Biochemist: The target is a CxxH/CxxC protein of the BA_5709 family, from Bacillales.

Target sequence: MAWMLCKCGETLSTVQVPNEIELYVYTDFEMDEINAMEINDPLDIPDPERDVWRCPHCERIHVFDGDKVIKTYVLEEDEEEENGEK

Starting minibinder: GYVLGELFQEKVKKNGKTILEYRMIFVYIDDNGNKFILEISDEIEIDGLSKSEIKKKAKENALEIIEKYAKKYVDDKVLDKFKLMLKRFLKKLN

Predicted starting complex, target first:
Amino acid sequence: MAWMLCKCGETLSTVQVPNEIELYVYTDFEMDEINAMEINDPLDIPDPERDVWRCPHCERIHVFDGDKVIKTYVLEEDEEEENGEK
Amino acid sequence: GYVLGELFQEKVKKNGKTILEYRMIFVYIDDNGNKFILEISDEIEIDGLSKSEIKKKAKENALEIIEKYAKKYVDDKVLDKFKLMLKRFLKKLN
Repeated sequence: MAWMLCKCGETLSTVQVPNEIELYVYTDFEMDEINAMEINDPLDIPDPERDVWRCPHCERIHVFDGDKVIKTYVLEEDEEEENGEK
Repeated sequence: GYVLGELFQEKVKKNGKTILEYRMIFVYIDDNGNKFILEISDEIEIDGLSKSEIKKKAKENALEIIEKYAKKYVDDKVLDKFKLMLKRFLKKLN
């Protein structure tokens, strides 16, 4: 999927390299496999199992299985702001 | 600069064979707005091939073209961006 509509109304697109949307997120097990590899070229780096996109507007994190968003994480509400001393 | 990319693909039946047709489009746009466009197309007979074998064939064809032709027009940083885009295309191949 080259684009999606985020719930905040922002259109997210990964048709560009680099972009501010796509994150490369590896499990520790995936990293263990990568560290054991001989990597000579960007193409040698395996992709993570799941695509993960970050909305630069609302900071939602969308997790994909193939072309389908299966999970969306929402930025937690901040605790009430404390008044700082001058 | 940056690279824009788009993948088109289709499985068709020809004479009892299943053929994967694909077209990969890469557009590099430098900081001054100058464009370099690379288009890579191929057909792969996929009967009896695993997804891994299909991706390997597409990777080898595309990488050869990137290394032989794009290298004449863009520097190594841009070639790396083309390769990253290629990785995304290969992940999406059916």

Structural biologist: All structures and binding changes here are computed predictions, unconfirmed by measurement.

Biochemist: Binder V3 makes a backbone hydrogen bond with target V17, and binder K83 rests against target L43. Is binding lower or higher after V3A and K83Y?

Structural biologist: Lower, by prediction, so the starting design remains our baseline. The mutant cannot be placed reliably on the target, which leaves the cause open.

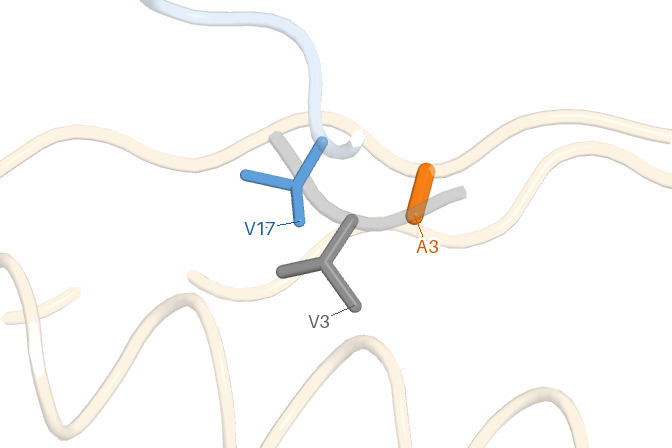
V3A near target V17, with the old side chain gray, the new one orange and target residues blue. Here and below, any dashes link polar atoms that lie close in one sampled model; the discussion ignores those that don't recur across predictions.

Biochemist: Binder E6 has no stable contact, while D80 touches target P42. Would E6R with D80R strengthen binding?

Structural biologist: No, predicted binding stays about the same, and we keep the baseline. Where the arginines would sit is uncertain.

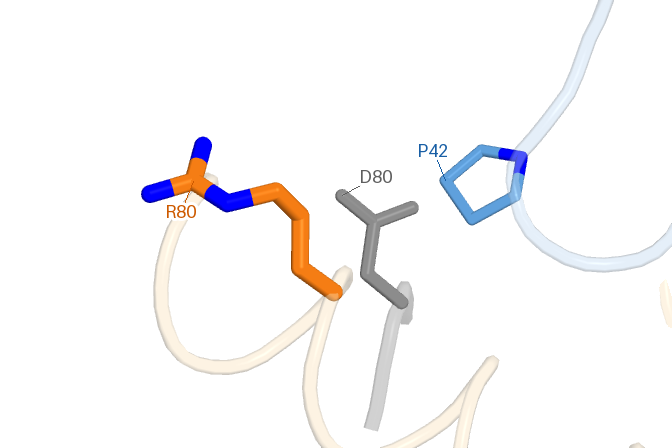
D80R beside target P42.

Biochemist: Binder R88 hydrogen-bonds to the backbone of target T14 and Q16 and pairs with E22. What is your estimate for R88E plus V3A, at the backbone link to target V17?

Structural biologist: It likely impairs binding. No dependable model emerges, though glutamate might repel target E22. V3A could also contribute.

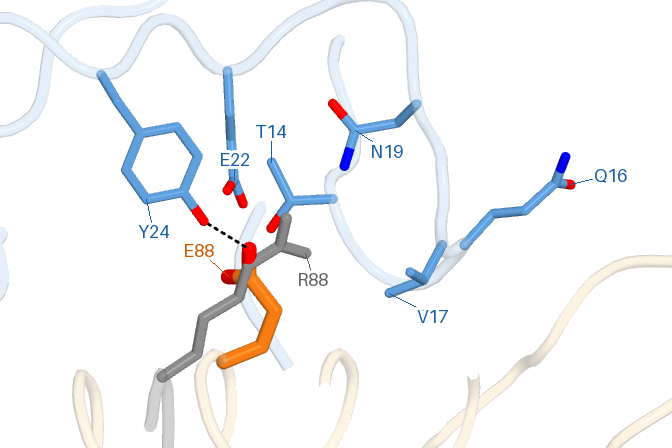
R88E among target T14, Q16 and E22.

Biochemist: Neither binder S41, on the third strand, nor F89, on the second helix, has a steady target contact. Does the S41E, F89M mutant outperform the baseline?

Structural biologist: Yes, it is predicted to, and both mutations carry forward. Binder M89 only grazes target M1, and binder E41 has no steady partner, so the contacts hardly explain the gain.

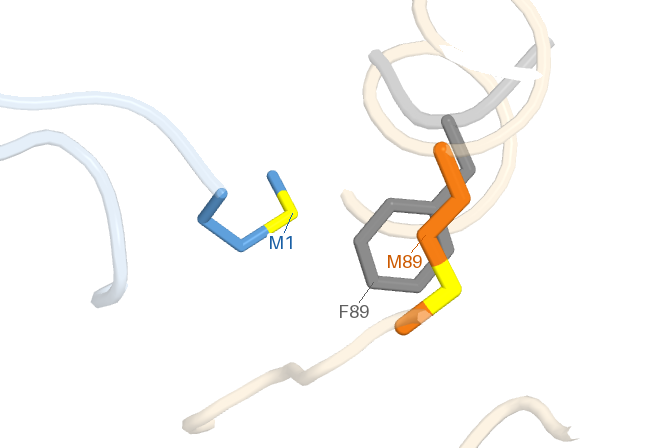
F89M near target M1.

Biochemist: Binder D80 touches target P42; binder K91 lies against target D47 and forms a salt bridge with D51. Is binding lower or higher after D80H and K91R?

Structural biologist: Computed binding is lower, so neither is kept. Without a trustworthy arrangement of the complex, I cannot blame either mutation.

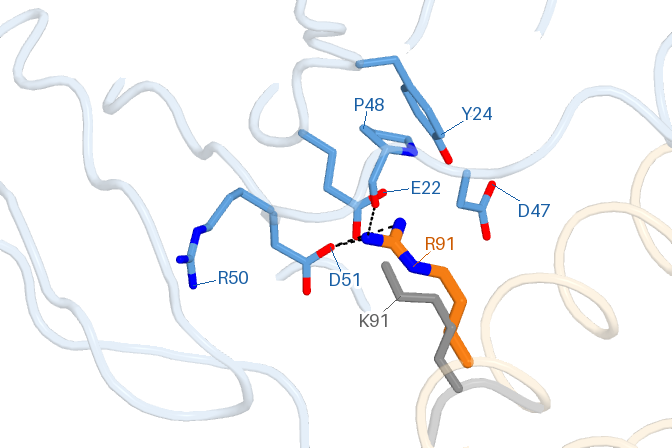
K91R near target D47 and D51.

Biochemist: Binder L4 touches target Q16, binder F8 has no steady partner, binder L84 meets target V17, and binder K91 meets target D47 and D51. Would L4K, F8Y, L84F and K91R together strengthen binding?

Structural biologist: Yes, in the prediction, and this becomes the baseline. The binder shifts: G5 replaces V3 as the backbone partner of target V17, and binder E6 hydrogen-bonds to target Q16. Binder Y8 covers target V15, binder F84 meets target P42, and binder K4 makes only glancing contact. Binder R91 pairs with both target D47 and D51. The added aromatic packing may favor this new alignment, but no mutation is isolated.

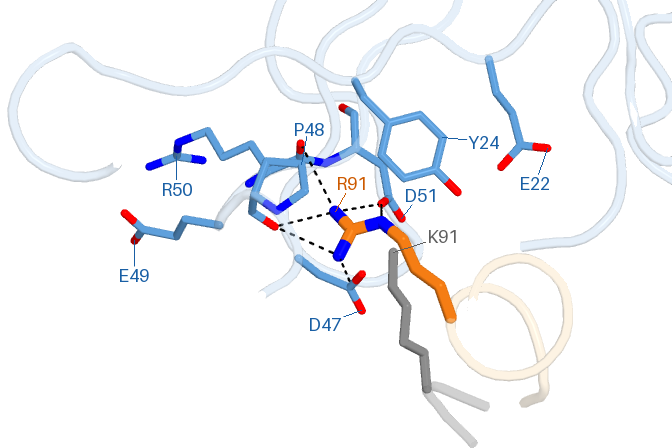
K91R among target Y24, D47, P48 and D51.

Biochemist: Binder K51 pairs with target D67, and binder L63 and L86 flank target L43. Binder K92 bonds to target E22 and the T14 backbone. Your estimate for K51H, L63E, L86T and K92R?

Structural biologist: They likely impair binding severely. Binder R92 keeps the salt bridge but loses the backbone bond, H51 loses its partner, and E63 brings negative charge near target D41. Repulsion and a more polar setting for target L43 plausibly add to the cost.

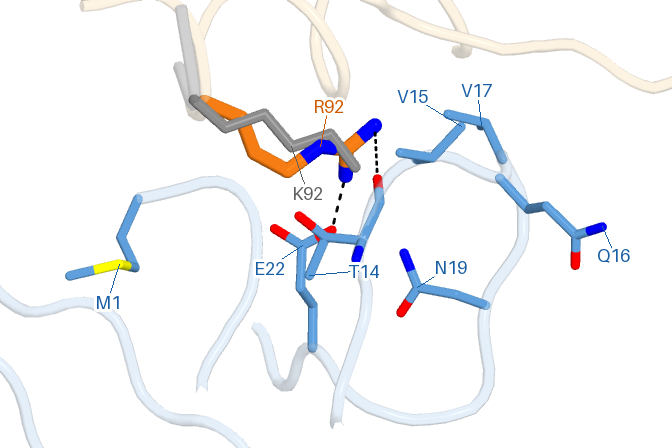
K92R near target T14 and E22.

Biochemist: Binder D80 now just brushes target P42, and binder M85 touches target V17. Does the D80H, M85I mutant outperform the baseline?

Structural biologist: Yes, by prediction, and both are adopted. Binder H80 and K83 settle against target P42, while binder I85 keeps the contact with target V17. Better packing around the proline may help, though isoleucine could share the credit.

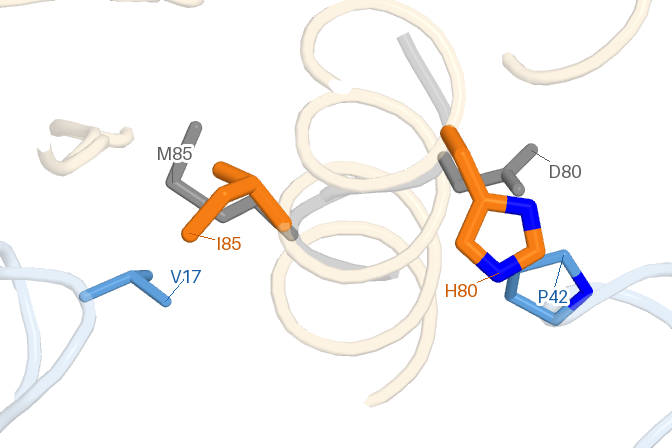
M85I and D80H with target V17 and P42.

Biochemist: Binder K56 has no stable contact; R91 pairs with target D47 and D51 and touches Y24 and P48. Is binding lower or higher after K56E and R91K?

Structural biologist: Higher, as modelled, giving a new baseline. Binder K91 now bridges target E22 and D51, while binder E56 finds no steady partner. Lysine may suit this acidic site in the shifted complex, but an indirect effect of K56E is possible.

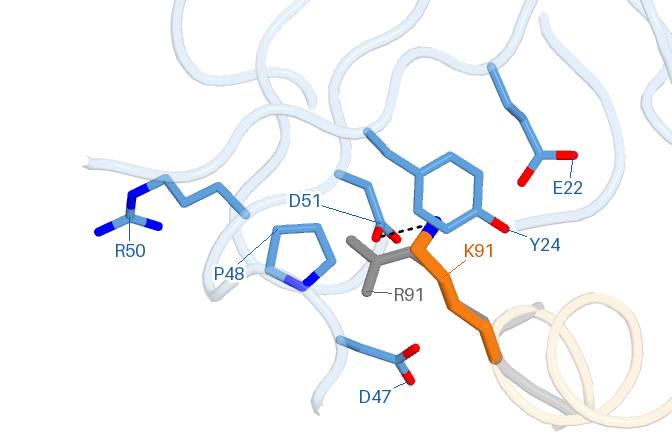
R91K among target E22, Y24, D47 and D51.

Biochemist: Binder K87 bonds to target D47 and the I45 backbone, and binder R88 now rests on target V17. Would K87R with R88A strengthen binding?

Structural biologist: Yes, it is expected to, and both carry forward. Binder R87 keeps those bonds and adds hydrogen bonds to target Y26 and the P46 backbone. Binder A88 still reaches target V17. Arginine's broad array of hydrogen-bond donors probably suits position 87, although the smaller neighbor may help too.

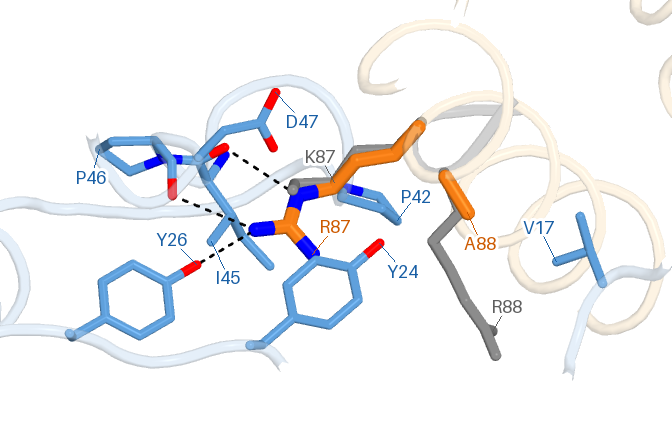
K87R and R88A with target V17, Y26, I45, P46 and D47.

Biochemist: What is your estimate for G5L, at the backbone link to target V17, with R87I, at that network around target Y26 and D47?

Structural biologist: Binding is likely impaired greatly, and no reliable placement emerges. Isoleucine cannot supply arginine's side-chain hydrogen bonds, and leucine may crowd the strand pairing.

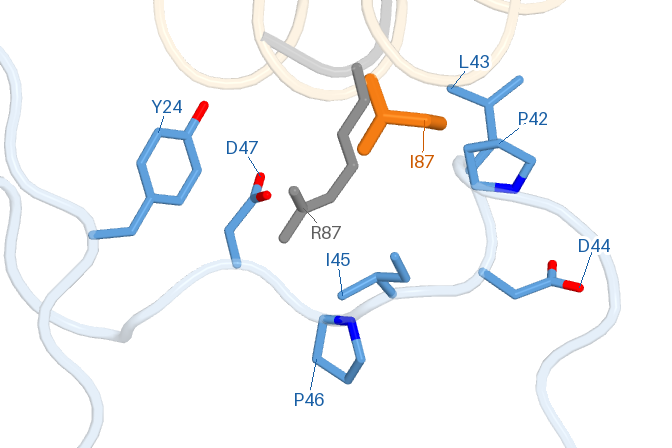
R87I, overlaid on the baseline's pose, near target I45, P46 and D47.

Biochemist: Binder Q9 grazes target A2, and binder K92 bonds to target E22 and the T14 backbone. Does the Q9I, K92Y mutant outperform the baseline?

Structural biologist: No, it is predicted to underperform badly. Binder I9 has no stable contact, and Y92 hydrogen-bonds to target E22 but gives up the salt bridge and backbone bond. That suggests lysine's charged tip matters here.

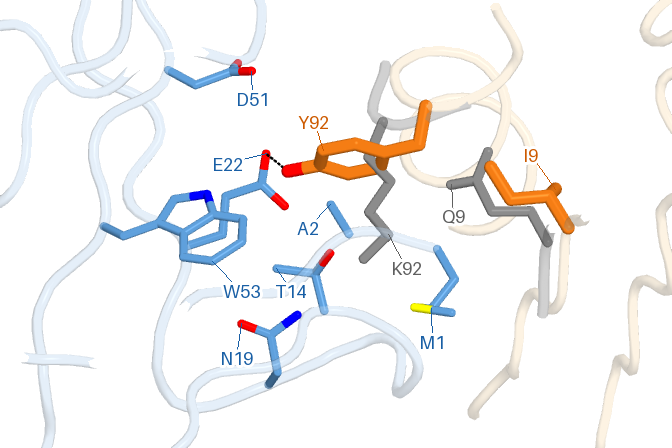
K92Y and Q9I with target A2, T14 and E22.

Biochemist: Binder G5 bonds to the backbone of target V17, and binder K55 pairs with target D47. Is binding lower or higher after G5Y and K55R?

Structural biologist: Far lower, by prediction, with no convincing bound structure. Since K55R preserves the charge, I suspect tyrosine's bulk at the strand pairing.

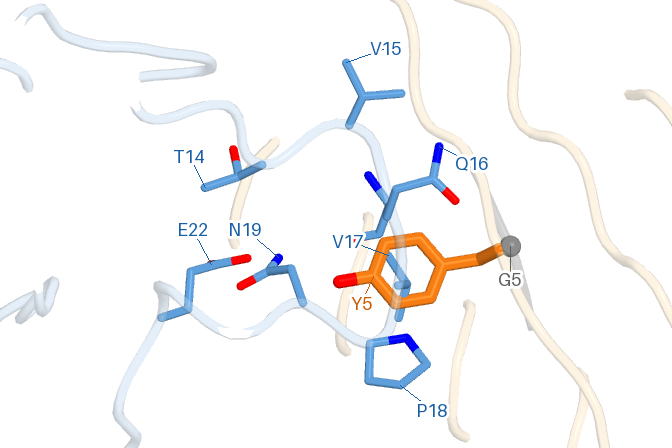
G5Y, overlaid on the baseline's pose, near target Q16, V17 and P18.

Biochemist: Binder L86 contacts target L43, and binder K91 bridges target E22 and D51. Would L86A with K91V strengthen binding?

Structural biologist: No, modelled binding weakens sharply. Binder A86 scarcely reaches target L43, binder V91 forms neither salt bridge, and binder R87 loses its pairing with target D47. Lost hydrophobic packing and lost charge attraction may both contribute.

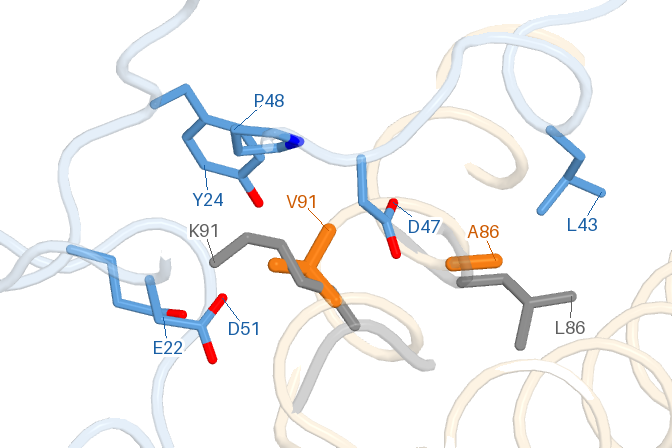
K91V and L86A with target E22, L43, D47 and D51.

Biochemist: Binder G5 and A88 both meet target V17. Your estimate for G5K with A88R?

Structural biologist: They likely impair binding heavily. Both new residues touch target V17 and the backbone bond survives, so local contacts explain little. Elsewhere, binder K92 stops packing against target T14 and binder N94 loses its hydrogen bond to target D67, perhaps because added bulk nudges the binder.

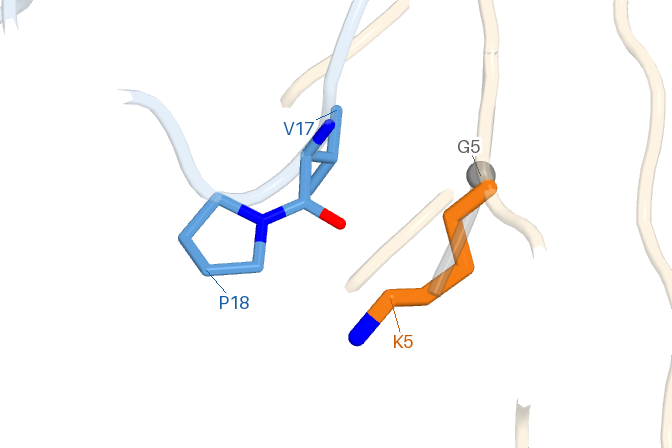
G5K beside target V17 and P18.

Biochemist: Binder Y8 covers target V15, and binder K92 holds target T14 and E22. Does the Y8L, K92H mutant outperform the baseline?

Structural biologist: No, it underperforms in the prediction. Binder L8 only skims target V15. Binder H92 hydrogen-bonds to target E22 and the M1 backbone, but lacks the salt bridge and the bond to target T14. Either mutation could be responsible.

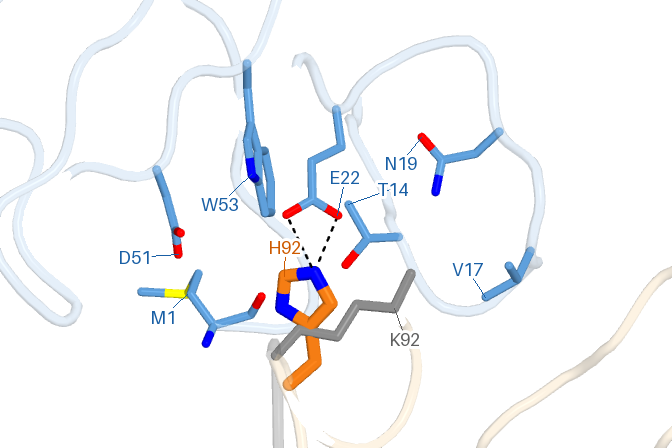
K92H near target M1, T14 and E22.

Biochemist: Binder Y8, H80 and A88 touch target V15, P42 and V17 respectively, and binder R87 bonds to target Y26, I45, P46 and D47. Is binding lower or higher after Y8W, H80F, R87H and A88L?

Structural biologist: Lower, as computed. Binder W8, F80 and L88 retain their partners, but of those bonds H87 keeps only the one to the backbone of target I45. The shorter, mostly neutral histidine is the likeliest cause.

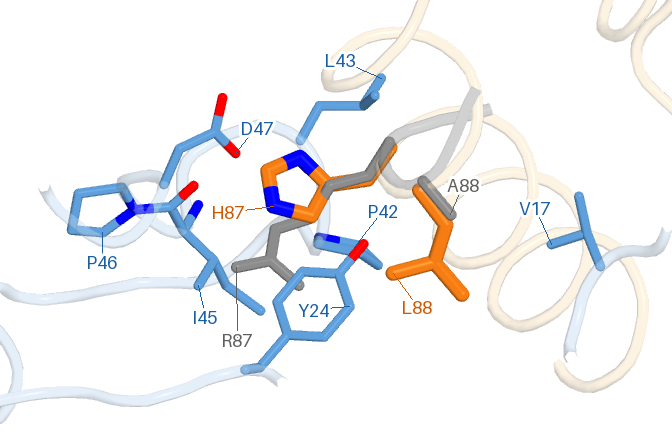
R87H and A88L with target V17, Y24, P42, L43 and I45.

Biochemist: Binder L7 makes a backbone bond with target V15; binder K83 lies along target P42 and L43 and pairs with D41. Would L7V with K83L strengthen binding?

Structural biologist: No, it is expected to weaken greatly, and the bound arrangement is uncertain. Leucine cannot form the salt bridge, while valine might disturb packing around the strand.

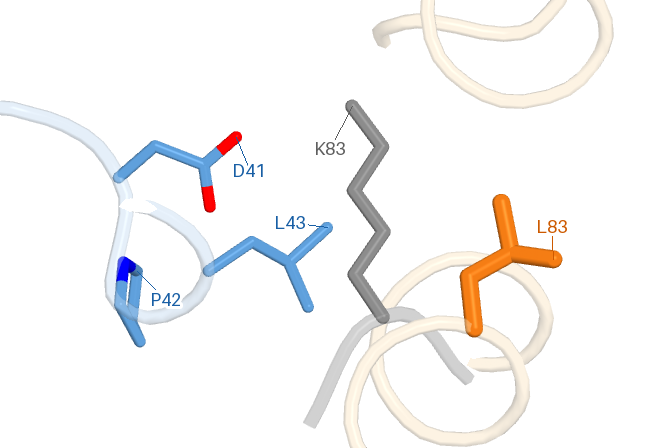
K83L near target D41, P42 and L43.

Biochemist: Binder K59, K83 and L86 surround target L43. Binder K83 also pairs with target D41, and binder K91 with target E22 and D51. Your estimate for K59V, K83N, L86Y and K91Y?

Structural biologist: They likely impair binding severely. Binder Y86 still touches target L43, but binder V59, N83 and L63 do not. Binder Y91 hydrogen-bonds to target D51, yet those salt bridges are gone. Weaker charge pairing and a less enclosed leucine probably combine.

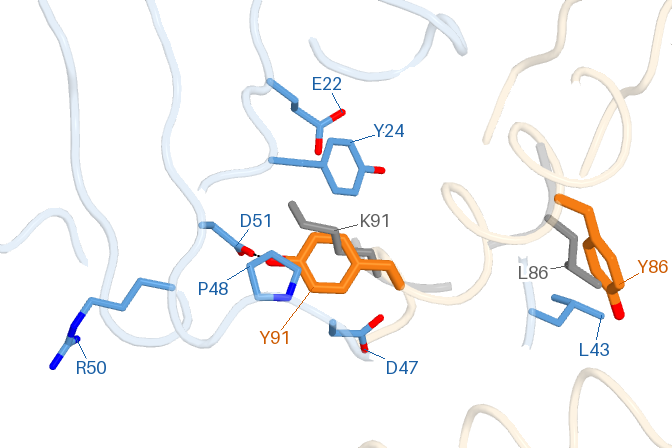
K91Y and L86Y with target Y24, L43, D47 and D51.

Biochemist: Which design is best overall?

Structural biologist: The baseline reached with K87R and R88A. It also carries L4K, F8Y, S41E, K56E, D80H, L84F, M85I and F89M, with position 91 back to lysine. Its interface is confidently modelled, and it is predicted to bind far better than the start.

Final sequence: GYVKGELYQEKVKKNGKTILEYRMIFVYIDDNGNKFILEIEDEIEIDGLSKSEIKEKAKENALEIIEKYAKKYVDDKVLHKFKFILRAMLKKLN

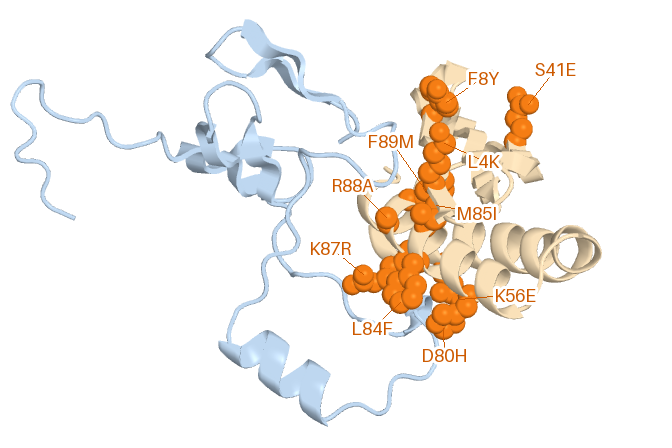
The final complex, with the target pale blue, the binder pale orange and side chains that differ from the start as orange spheres.

Biochemist: What does this target want from a binder?

Structural biologist: The mutations came in groups, so individual roles are inferred. The predictions favor a first strand whose G5 and L7 pair with the backbone of target V17 and V15, with an aromatic side chain at binder position 8. They also favor covering the target's nonpolar residues: binder I85 and A88 on target V17, binder H80 and F84 on target P42, and binder L63 and L86 on target L43.

Around that packing, they favor positive side chains on the second helix, each facing target acids: K83 for D41, R87 for D47 and the nearby backbone, K91 for E22 and D51, and K92 for E22 and the T14 backbone. Shape seems to matter alongside charge, with arginine favored at 87 and lysine at 91 and 92. The predictions argue against enlarging binder G5, removing those positive charges, or putting small or polar side chains in place of the leucines around target L43.